# Nanobody edits against RNA polymerase II subunit 4

The target is subunit 4 of DNA-directed RNA polymerase II from Arabidopsis thaliana. The site is a mostly helical surface mixing charged and hydrophobic side chains.

Target sequence: SGEEEENAAELKIGDEFLKAKCLMNCEVSLILEHKFEQLQQISEDPMNQVSQVFEKSLQYVKRFSRYKNPDAVRQVREILSRHQLTEFELCVLGNLCPETVEEAVAMVPSLKTKGRAHDDEAIEKMLNDLSLVKRFE

Starting nanobody: EVQLVESGGGVVQPGGSLRLSCAASGSISNFDAIYWYRQAAGIERELIATILSSVFIGYVDSVKGRFTISRDNSENTMYLQMNSLRAEDTGLYYCAAEGFGDGKHYRYWGQGTLVTVSS

Co-folded model of the target and the binder:
């Protein structure tokens, strides 16, 4: 529940958020860009038609998206989904794009804890697939 | 068990075209990746084209715009259409595919088909 005490030295996310659906920055970017394109169909100045929150959010997710092509973004979600990750773990890996198994485990220590079977070969395969998407997007 | 057999290689002049086929002995609908590799003499085998899942297609720069990878699940066959061929395209061409079974990724390889581009 949301009543769990937070410890700044041990960043923990409440139980409710551990099960939440999470979107990677690149997924949010596509959604917001699609909405912006719809506004372009009815306005000559679509930036004047959006809230400041929308504008700042779009700027942020575009700046930090590691994948731009819609097919690439969908493929990244598909690859990550095969590996029995929580939505949080999926989004950390898709947003930060580690290049090595060591980097991935450093970013997502839970891959190696909680009795989970993410051996190095499986993690390496996942990272290699993601690198192919990046290379060819 | 799936076996992959390439065909369609041969000798062609620069600027010509070839269509490589890779026939599978079983269904390819469960494959999550399809690849074509090329190996020139004295060089390591290199990935040149891929289909990841059913929608993401990638090519190395040296073949982009000239080669087209595709798959036909109903015929259990994968293809590489090669246009505007150059001498540098000479080599042994392999198809490969990956699928899942029993919680594991499997990669299957063809034996290769030779493409020679010479004037």
């Amino acid at each position: 529940s949301g009543e769990e005490e937070e410890n700044a030295a041990e960043l923990k996310i409440g139980d409710e958020f551990l099960k939440a659906k999470c979107l990677m920055n690149c997924e949010v970017s596509l959604i917001l860009e699609h909405k912006f394109e719809q506004l372009q169909q009815i306005s000559e100045d679509p930036m004047n038609q959006v809230s400041q929150v929308f504008e700042k959010s779009l700027q942020y997710v575009k700046r930090f998206s590691r994948y731009k092509n819609p097919d690439a973004v969908r493929q990244v979600r598909e690859i990550l989904s095969r590996h029995q990750l929580t939505e949080f773990e999926l989004c950390v890996l898709g947003n930060l794009c580690p290049e090595t198994v060591e980097e991935a485990v450093a970013m997502v220590p839970s891959l190696k804890t909680k009795g989970r079977a993410h051996d190095d070969e499986a993690i390496e395969k996942m990272l290699n697939d993601l690198s192919l998407v990046k290379r060819f997007e | 068990e799936v076996q992959l057999v390439e065909s369609g290689g041969g000798v062609v002049q620069p600027g010509g075209s070839l269509r490589l086929s890779c026939a599978a002995s079983g269904s390819i609908s469960n494959f999550d990746a399809i690849y074509w590799y090329r190996q020139a003499a004295g060089i390591e085998r290199e990935l040149i084209a891929t289909i990841l899942s059913s929608v993401f297609i990638g090519y190395v720069d040296s073949v982009k715009g000239r080669f087209t990878i595709s798959r036909d699940n109903s015929e259990n066959t994968m293809y590489l259409q090669m246009n505007s061929l150059r001498a540098e395209d000479t080599g042994l061409y392999y198809c490969a595919a990956e699928g899942f079974g029993d919680g594991k990724h499997y990669r299957y390889w063809g034996q290769g088909t030779l493409v020679t581009v010479s004037s």

Every structure and effect on binding here comes from computation, not experiment. Numbering runs sequentially along each chain rather than by an antibody scheme. All edits are in the binder, whose recognition loops are CDR1, CDR2 and CDR3. Each mutant is built from and compared with the template, the best design so far.

## Leucine 52 to histidine, isoleucine 57 to tyrosine

Problem: Do these CDR2 edits improve recognition of the target?

Solution: No, predicted recognition worsens greatly, so the template stays. Leu52 rests against target Gln75 and Leu132, while Ile57 makes no lasting contact. The mutant cannot be placed reliably. Polar histidine may suit leucine's niche poorly, but neither edit is tested alone.

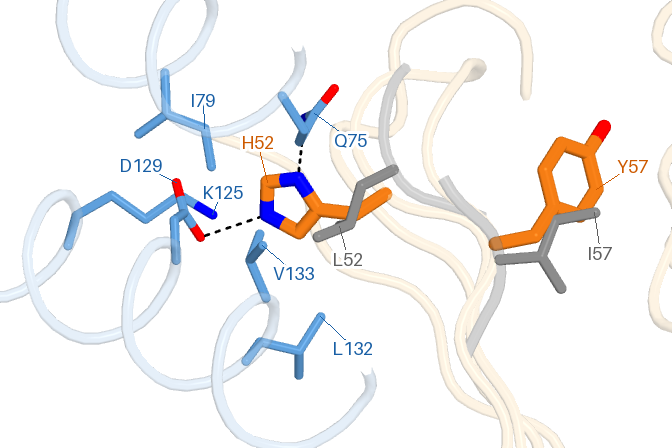
Leucine 52 to histidine and isoleucine 57 to tyrosine, with old side chains gray, new ones orange, and target residues, including Gln75 and Leu132, blue. These views use one predicted model apiece and draw its polar contacts as dashes; the text goes by what most predictions agree on, which may be fewer bonds.

## Phenylalanine 56 to leucine, phenylalanine 100 to glutamine

Problem: Estimate whether replacing these two aromatics improves, impairs or maintains binding.

Solution: It likely improves binding, and this mutant becomes the template. Leu56 keeps only target Gln75 and Val133 from the ring's broad footprint, and neither residue at 100 makes steady contact. Binder Ser53 and Val55 gain backbone hydrogen bonds to target Arg82 and Gln75, which may offset the lost packing.

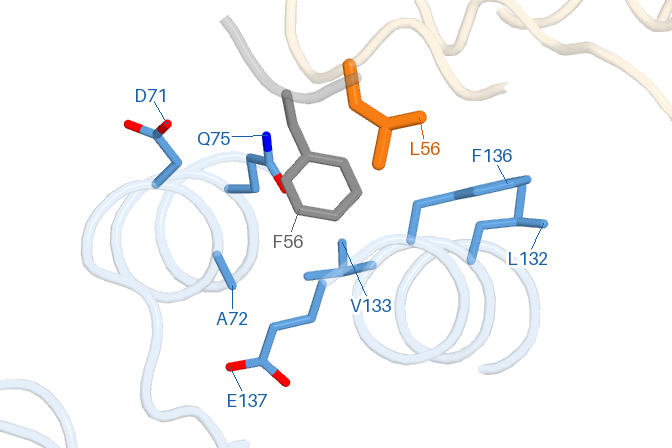
Phenylalanine 56 to leucine, with target Gln75, Val133 and Phe136.

## Leucine 56 to phenylalanine, histidine 105 to valine

Problem: Do these edits leave affinity intact?

Solution: Yes, predicted affinity is about the same, and the template is retained. Phe56 regains its wide footprint, and Val105 in CDR3 meets target Glu121 as well as Lys125. The backbone hydrogen bonds of binder Ser53 and Val55 disappear, so gains and losses may cancel.

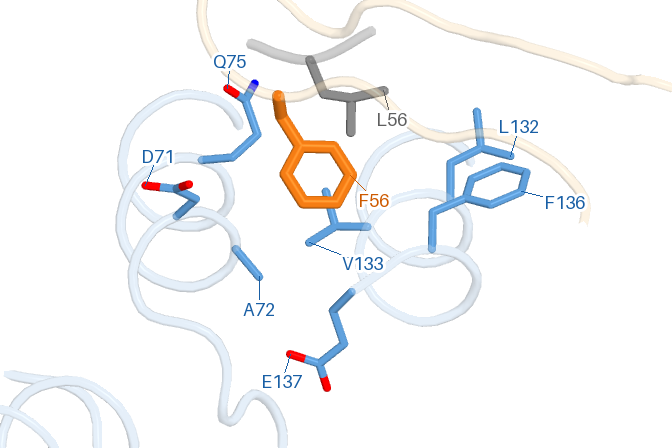
Leucine 56 to phenylalanine, with target Ala72, Val133 and Phe136.

## Serine 53 to glycine, leucine 56 to phenylalanine

Problem: Should I prioritize this CDR2 pair when choosing binders to make?

Solution: No, predicted binding falls, so keep the template. Phe56 covers more surface than leucine, but Gly53 only grazes target Arg82, where serine makes a backbone hydrogen bond. Binder Val55 also loses its hold on target Gln75. Here the losses seem to outweigh the added packing.

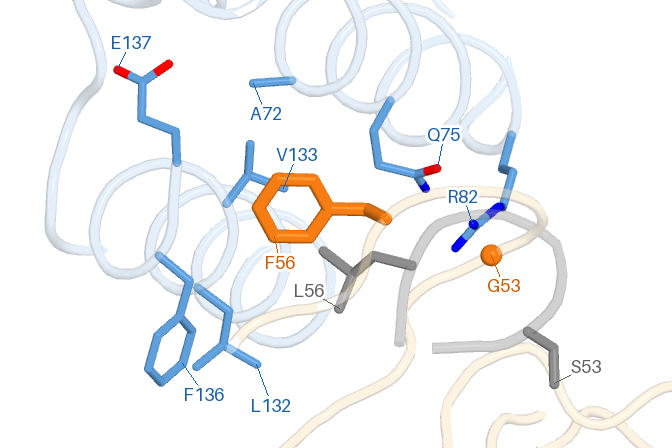
Serine 53 to glycine and leucine 56 to phenylalanine, with target Gln75, Arg82 and Phe136.

## Alanine 33 to asparagine, glycine 103 to arginine

Problem: What do these CDR1 and CDR3 edits do to affinity?

Solution: They sharply reduce predicted affinity and are dropped. Two positions with little prior contact gain partners: Asn33 hydrogen-bonds to target Asp129, and Arg103 forms a salt bridge with target Asp119. However, the binder shifts and its CDR2 contacts rearrange, suggesting that the larger side chains disturb the overall fit.

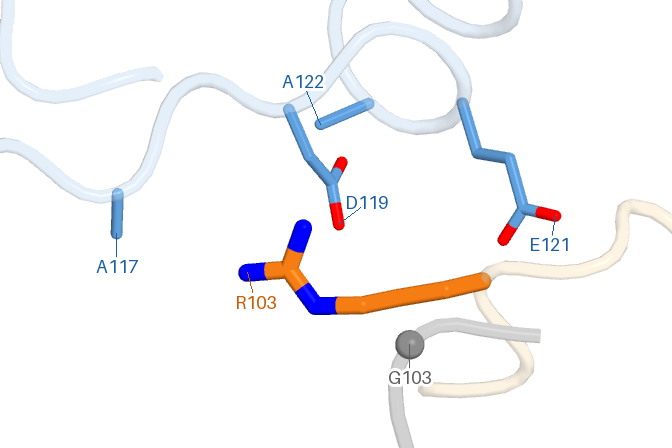
Glycine 103 to arginine, with the old binder overlaid on the new pose beside target Asp119 and Glu121.

## Serine 53 to glycine, leucine 56 to phenylalanine, glutamine 100 to phenylalanine, histidine 105 to valine

Problem: Do these four edits confer improved recognition?

Solution: Yes, predicted recognition improves, making this the template. Unlike glutamine, Phe100 settles against target Arg82, His83, Ala122 and Lys125, where the long stems of arginine and lysine can support a ring. Val105 adds target Glu121, and Phe56 reaches target Phe136, while Gly53 makes little contact.

The edits at 53 and 56 are unfavorable as a pair, so the two CDR3 edits together appear to tip the balance. Context matters too: Phe100 has no steady partner in the starting design.

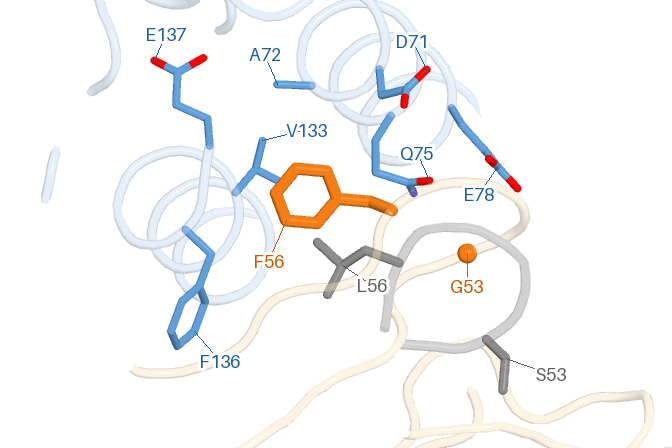
Serine 53 to glycine and leucine 56 to phenylalanine, with target Gln75, Glu78 and Phe136.

## Asparagine 30 to aspartate, alanine 33 to serine

Problem: Estimate whether these CDR1 edits improve, impair or maintain binding.

Solution: They likely maintain it, and the template stands. Position 30 still lacks a steady partner, and Ser33, like alanine, only brushes the target. Binder Lys104 gains a salt bridge to target Asp119 while binder Tyr35 leaves target Leu132, perhaps an even trade.

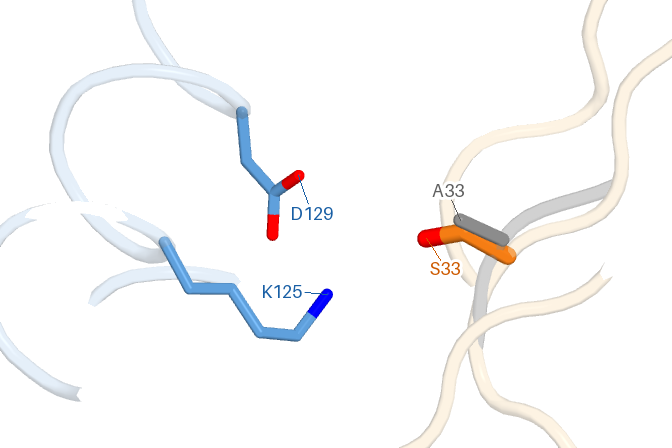
Alanine 33 to serine, with target Lys125 and Asp129.

## Alanine 33 to aspartate, glycine 53 to phenylalanine, phenylalanine 56 to tyrosine, glycine 58 to threonine

Problem: Does affinity remain intact after these edits?

Solution: No, predicted affinity drops steeply, and the mutant is set aside. No dependable bound arrangement emerges, so contacts cannot explain the result. Three small residues at the target's surface all grow, which may cause crowding, and target Asp129 could repel Asp33.

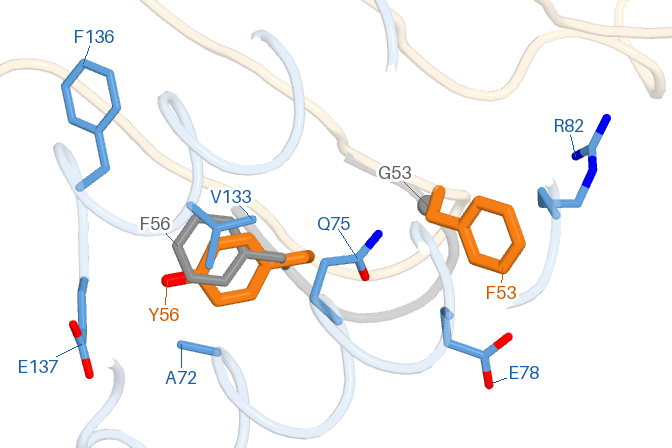
Glycine 53 to phenylalanine and phenylalanine 56 to tyrosine, with target Gln75, Arg82 and Phe136.

## Glycine 53 to phenylalanine, glycine 103 to serine

Problem: Does replacing these two glycines deserve priority?

Solution: No, expected binding falls heavily, and the template stays. Both glycines only skim the target, whereas Phe53 presses against target Gln75, Ile79 and Arg82, and Ser103 hydrogen-bonds to the backbone of target Ala117. Yet binder Asp32 loses its packing against Arg82 and its salt bridge to target Lys125. The new contacts may displace more valuable ones.

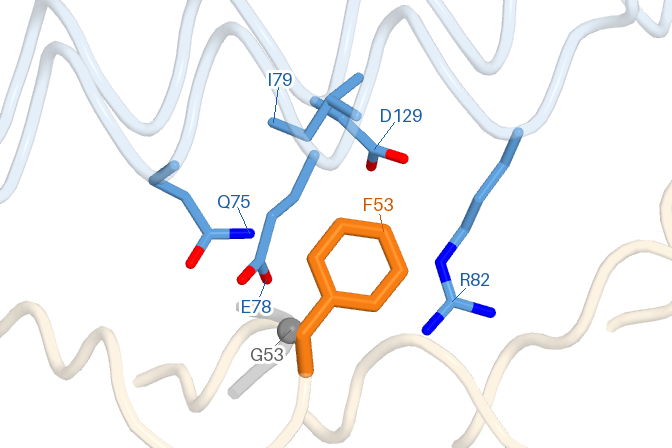
Glycine 53 to phenylalanine, with target Gln75, Ile79 and Arg82.

## Phenylalanine 56 to leucine, glutamate 98 to lysine

Problem: What happens to affinity with this pair?

Solution: Predicted affinity is greatly reduced, so neither edit is kept. The mutant has no trustworthy placement. Glu98 in CDR3 pairs with target Lys125, and reversing its charge plausibly creates repulsion, despite target Asp129 nearby. Leucine at 56 is tolerated in an earlier template, which casts suspicion on Lys98 without isolating it.

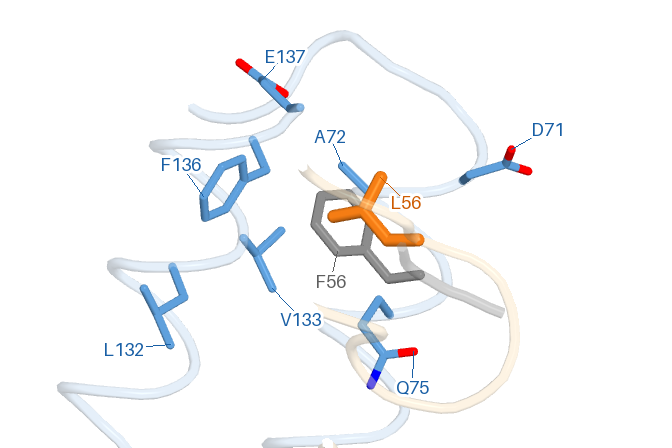
Phenylalanine 56 to leucine, with target Gln75, Val133 and Phe136.

## Glycine 53 to phenylalanine, serine 54 to aspartate, valine 55 to isoleucine, phenylalanine 56 to tyrosine

Problem: Does rewriting this CDR2 stretch improve recognition?

Solution: No, modelled recognition is far worse, and the template holds. Asp54 forfeits serine's hydrogen bonds to target Glu78, whose charge it shares. Tyr56 bonds to the backbone of target Asp71 and Ala72 but abandons target Val133 and Phe136. Phe53 adds packing and Ile55 stays peripheral. Leaving the hydrophobic patch is one plausible cost.

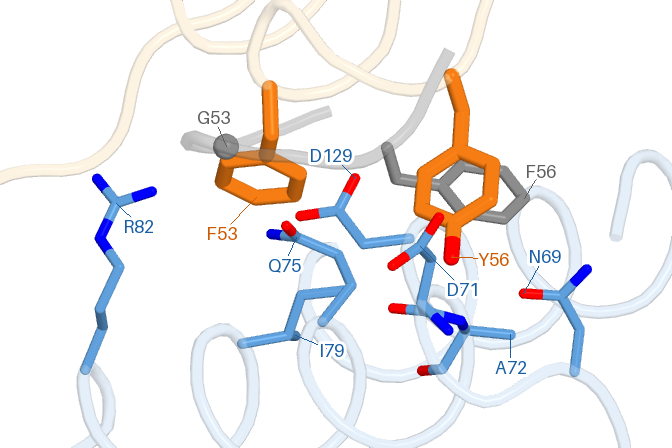
Glycine 53 to phenylalanine and phenylalanine 56 to tyrosine, with target Asp71, Ala72 and Ile79.

## Glycine 53 to phenylalanine, glycine 103 to arginine

Problem: Estimate whether these edits improve, impair or maintain binding.

Solution: They likely impair it and are not carried forward. Phe53 again reaches target Ile79, and Arg103 leans on target Ala117. Binder Asp32 and Leu52 lose packing against target Arg82 and Gln75, respectively, consistent with a bulky ring crowding its neighbors.

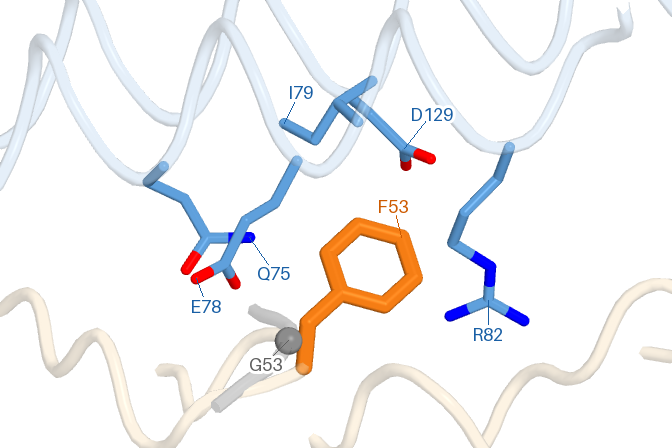
Glycine 53 to phenylalanine, with target Gln75, Ile79, Arg82 and Asp129.

## Valine 55 to serine, arginine 107 to asparagine

Problem: Do these edits leave affinity where it is?

Solution: No, predicted affinity rises slightly, and this mutant becomes the template. Val55 makes only glancing contact, and Ser55, Arg107 and Asn107 have no steady partner. Binder Phe56 trades target Glu137 for Asp71, and binder Ser54 loses a hydrogen bond to target Glu78. These shifts do not clearly explain the gain.

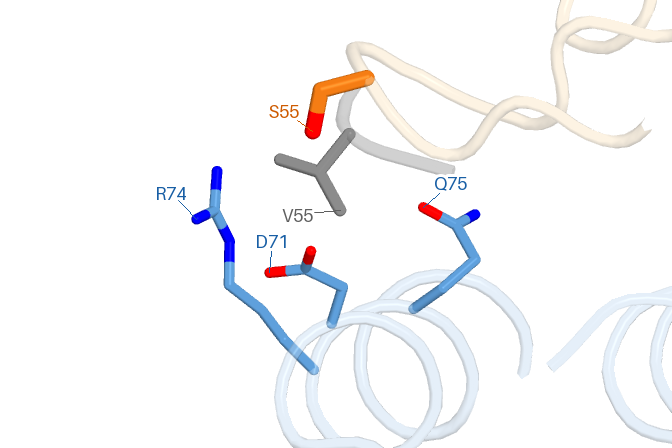
Valine 55 to serine, with target Asp71, Arg74 and Gln75.

## Leucine 52 to arginine, glycine 53 to phenylalanine

Problem: Should I prioritize these neighboring edits?

Solution: No, computed binding falls sharply, so keep the template. Arg52 forms a salt bridge with target Asp129, but it lies near the positive target Lys125 and gives up leucine's packing against target Gln75, Leu132 and Val133. Charge probably suits this partly hydrophobic spot poorly, though Phe53, pressed against target Ile79 and Arg82, may share the blame.

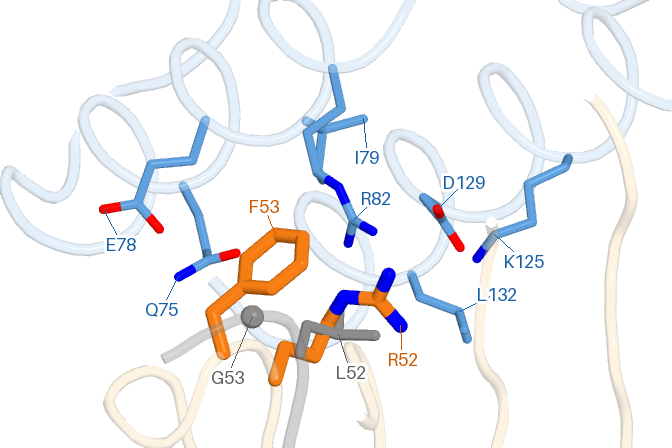
Leucine 52 to arginine and glycine 53 to phenylalanine, with target Ile79, Lys125, Asp129 and Leu132.

## Threonine 50 to tyrosine, glycine 53 to alanine

Problem: What does enlarging these CDR2 residues do to affinity?

Solution: It greatly reduces predicted affinity, and the template is unchanged. Tyr50 keeps threonine's contact with target Phe136 and also engages target Leu132, hydrogen-bonding to its backbone. However, binder Tyr35 and Leu52 lose Leu132, and binder Leu47 loses Phe136. The ring seems to displace them, although Ala53, which just brushes target Arg82, may contribute.

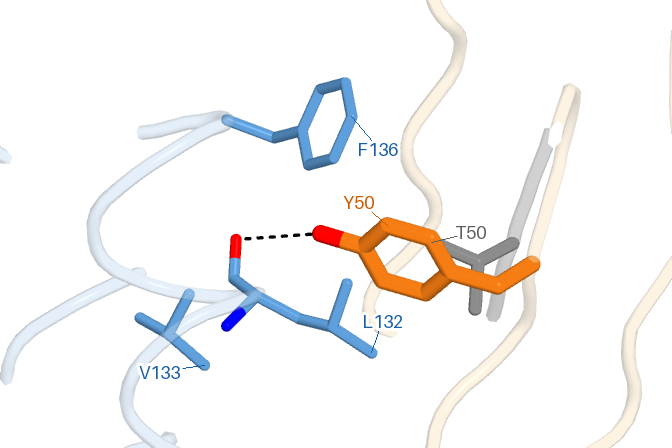
Threonine 50 to tyrosine, with target Leu132, Val133 and Phe136.

## The resulting design and what the target wants

The best design carries serine 53 to glycine, valine 55 to serine, histidine 105 to valine and arginine 107 to asparagine. It is predicted to bind far better than the start, with a confidently modelled interface.

Final nanobody: EVQLVESGGGVVQPGGSLRLSCAASGSISNFDAIYWYRQAAGIERELIATILGSSFIGYVDSVKGRFTISRDNSENTMYLQMNSLRAEDTGLYYCAAEGFGDGKVYNYWGQGTLVTVSS

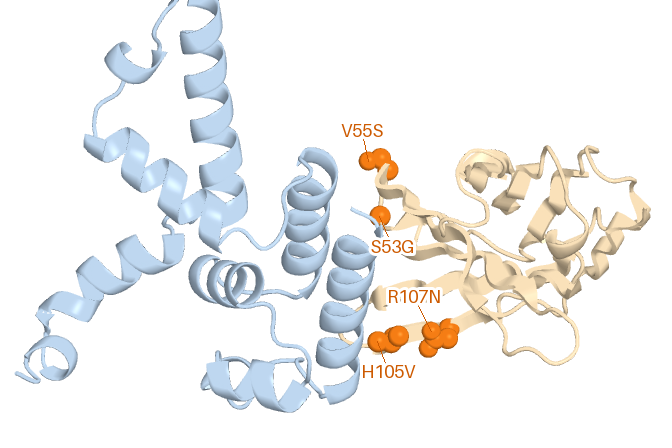
The final complex, with the target pale blue, the binder pale orange and side chains that differ from the start as orange spheres.

The predictions favor covering target Leu132, Val133 and Phe136 with a largely hydrophobic group: binder Tyr35, Leu47, Thr50, Leu52, Phe56 and Val60. Leucine can also serve at 56 in some settings. They favor acidic side chains at binder 32 and 98, facing target Arg82 and Lys125, and an aromatic at 100 combined with valine at 105 and glycine at 53.

They disfavor every mutant with phenylalanine at binder 53, as well as those with histidine or arginine at 52, tyrosine at 50 or 56, or lysine at 98, though each comes with other edits. Above all, the predictions argue against adding bulk that wins new contacts at the expense of existing packing and salt bridges.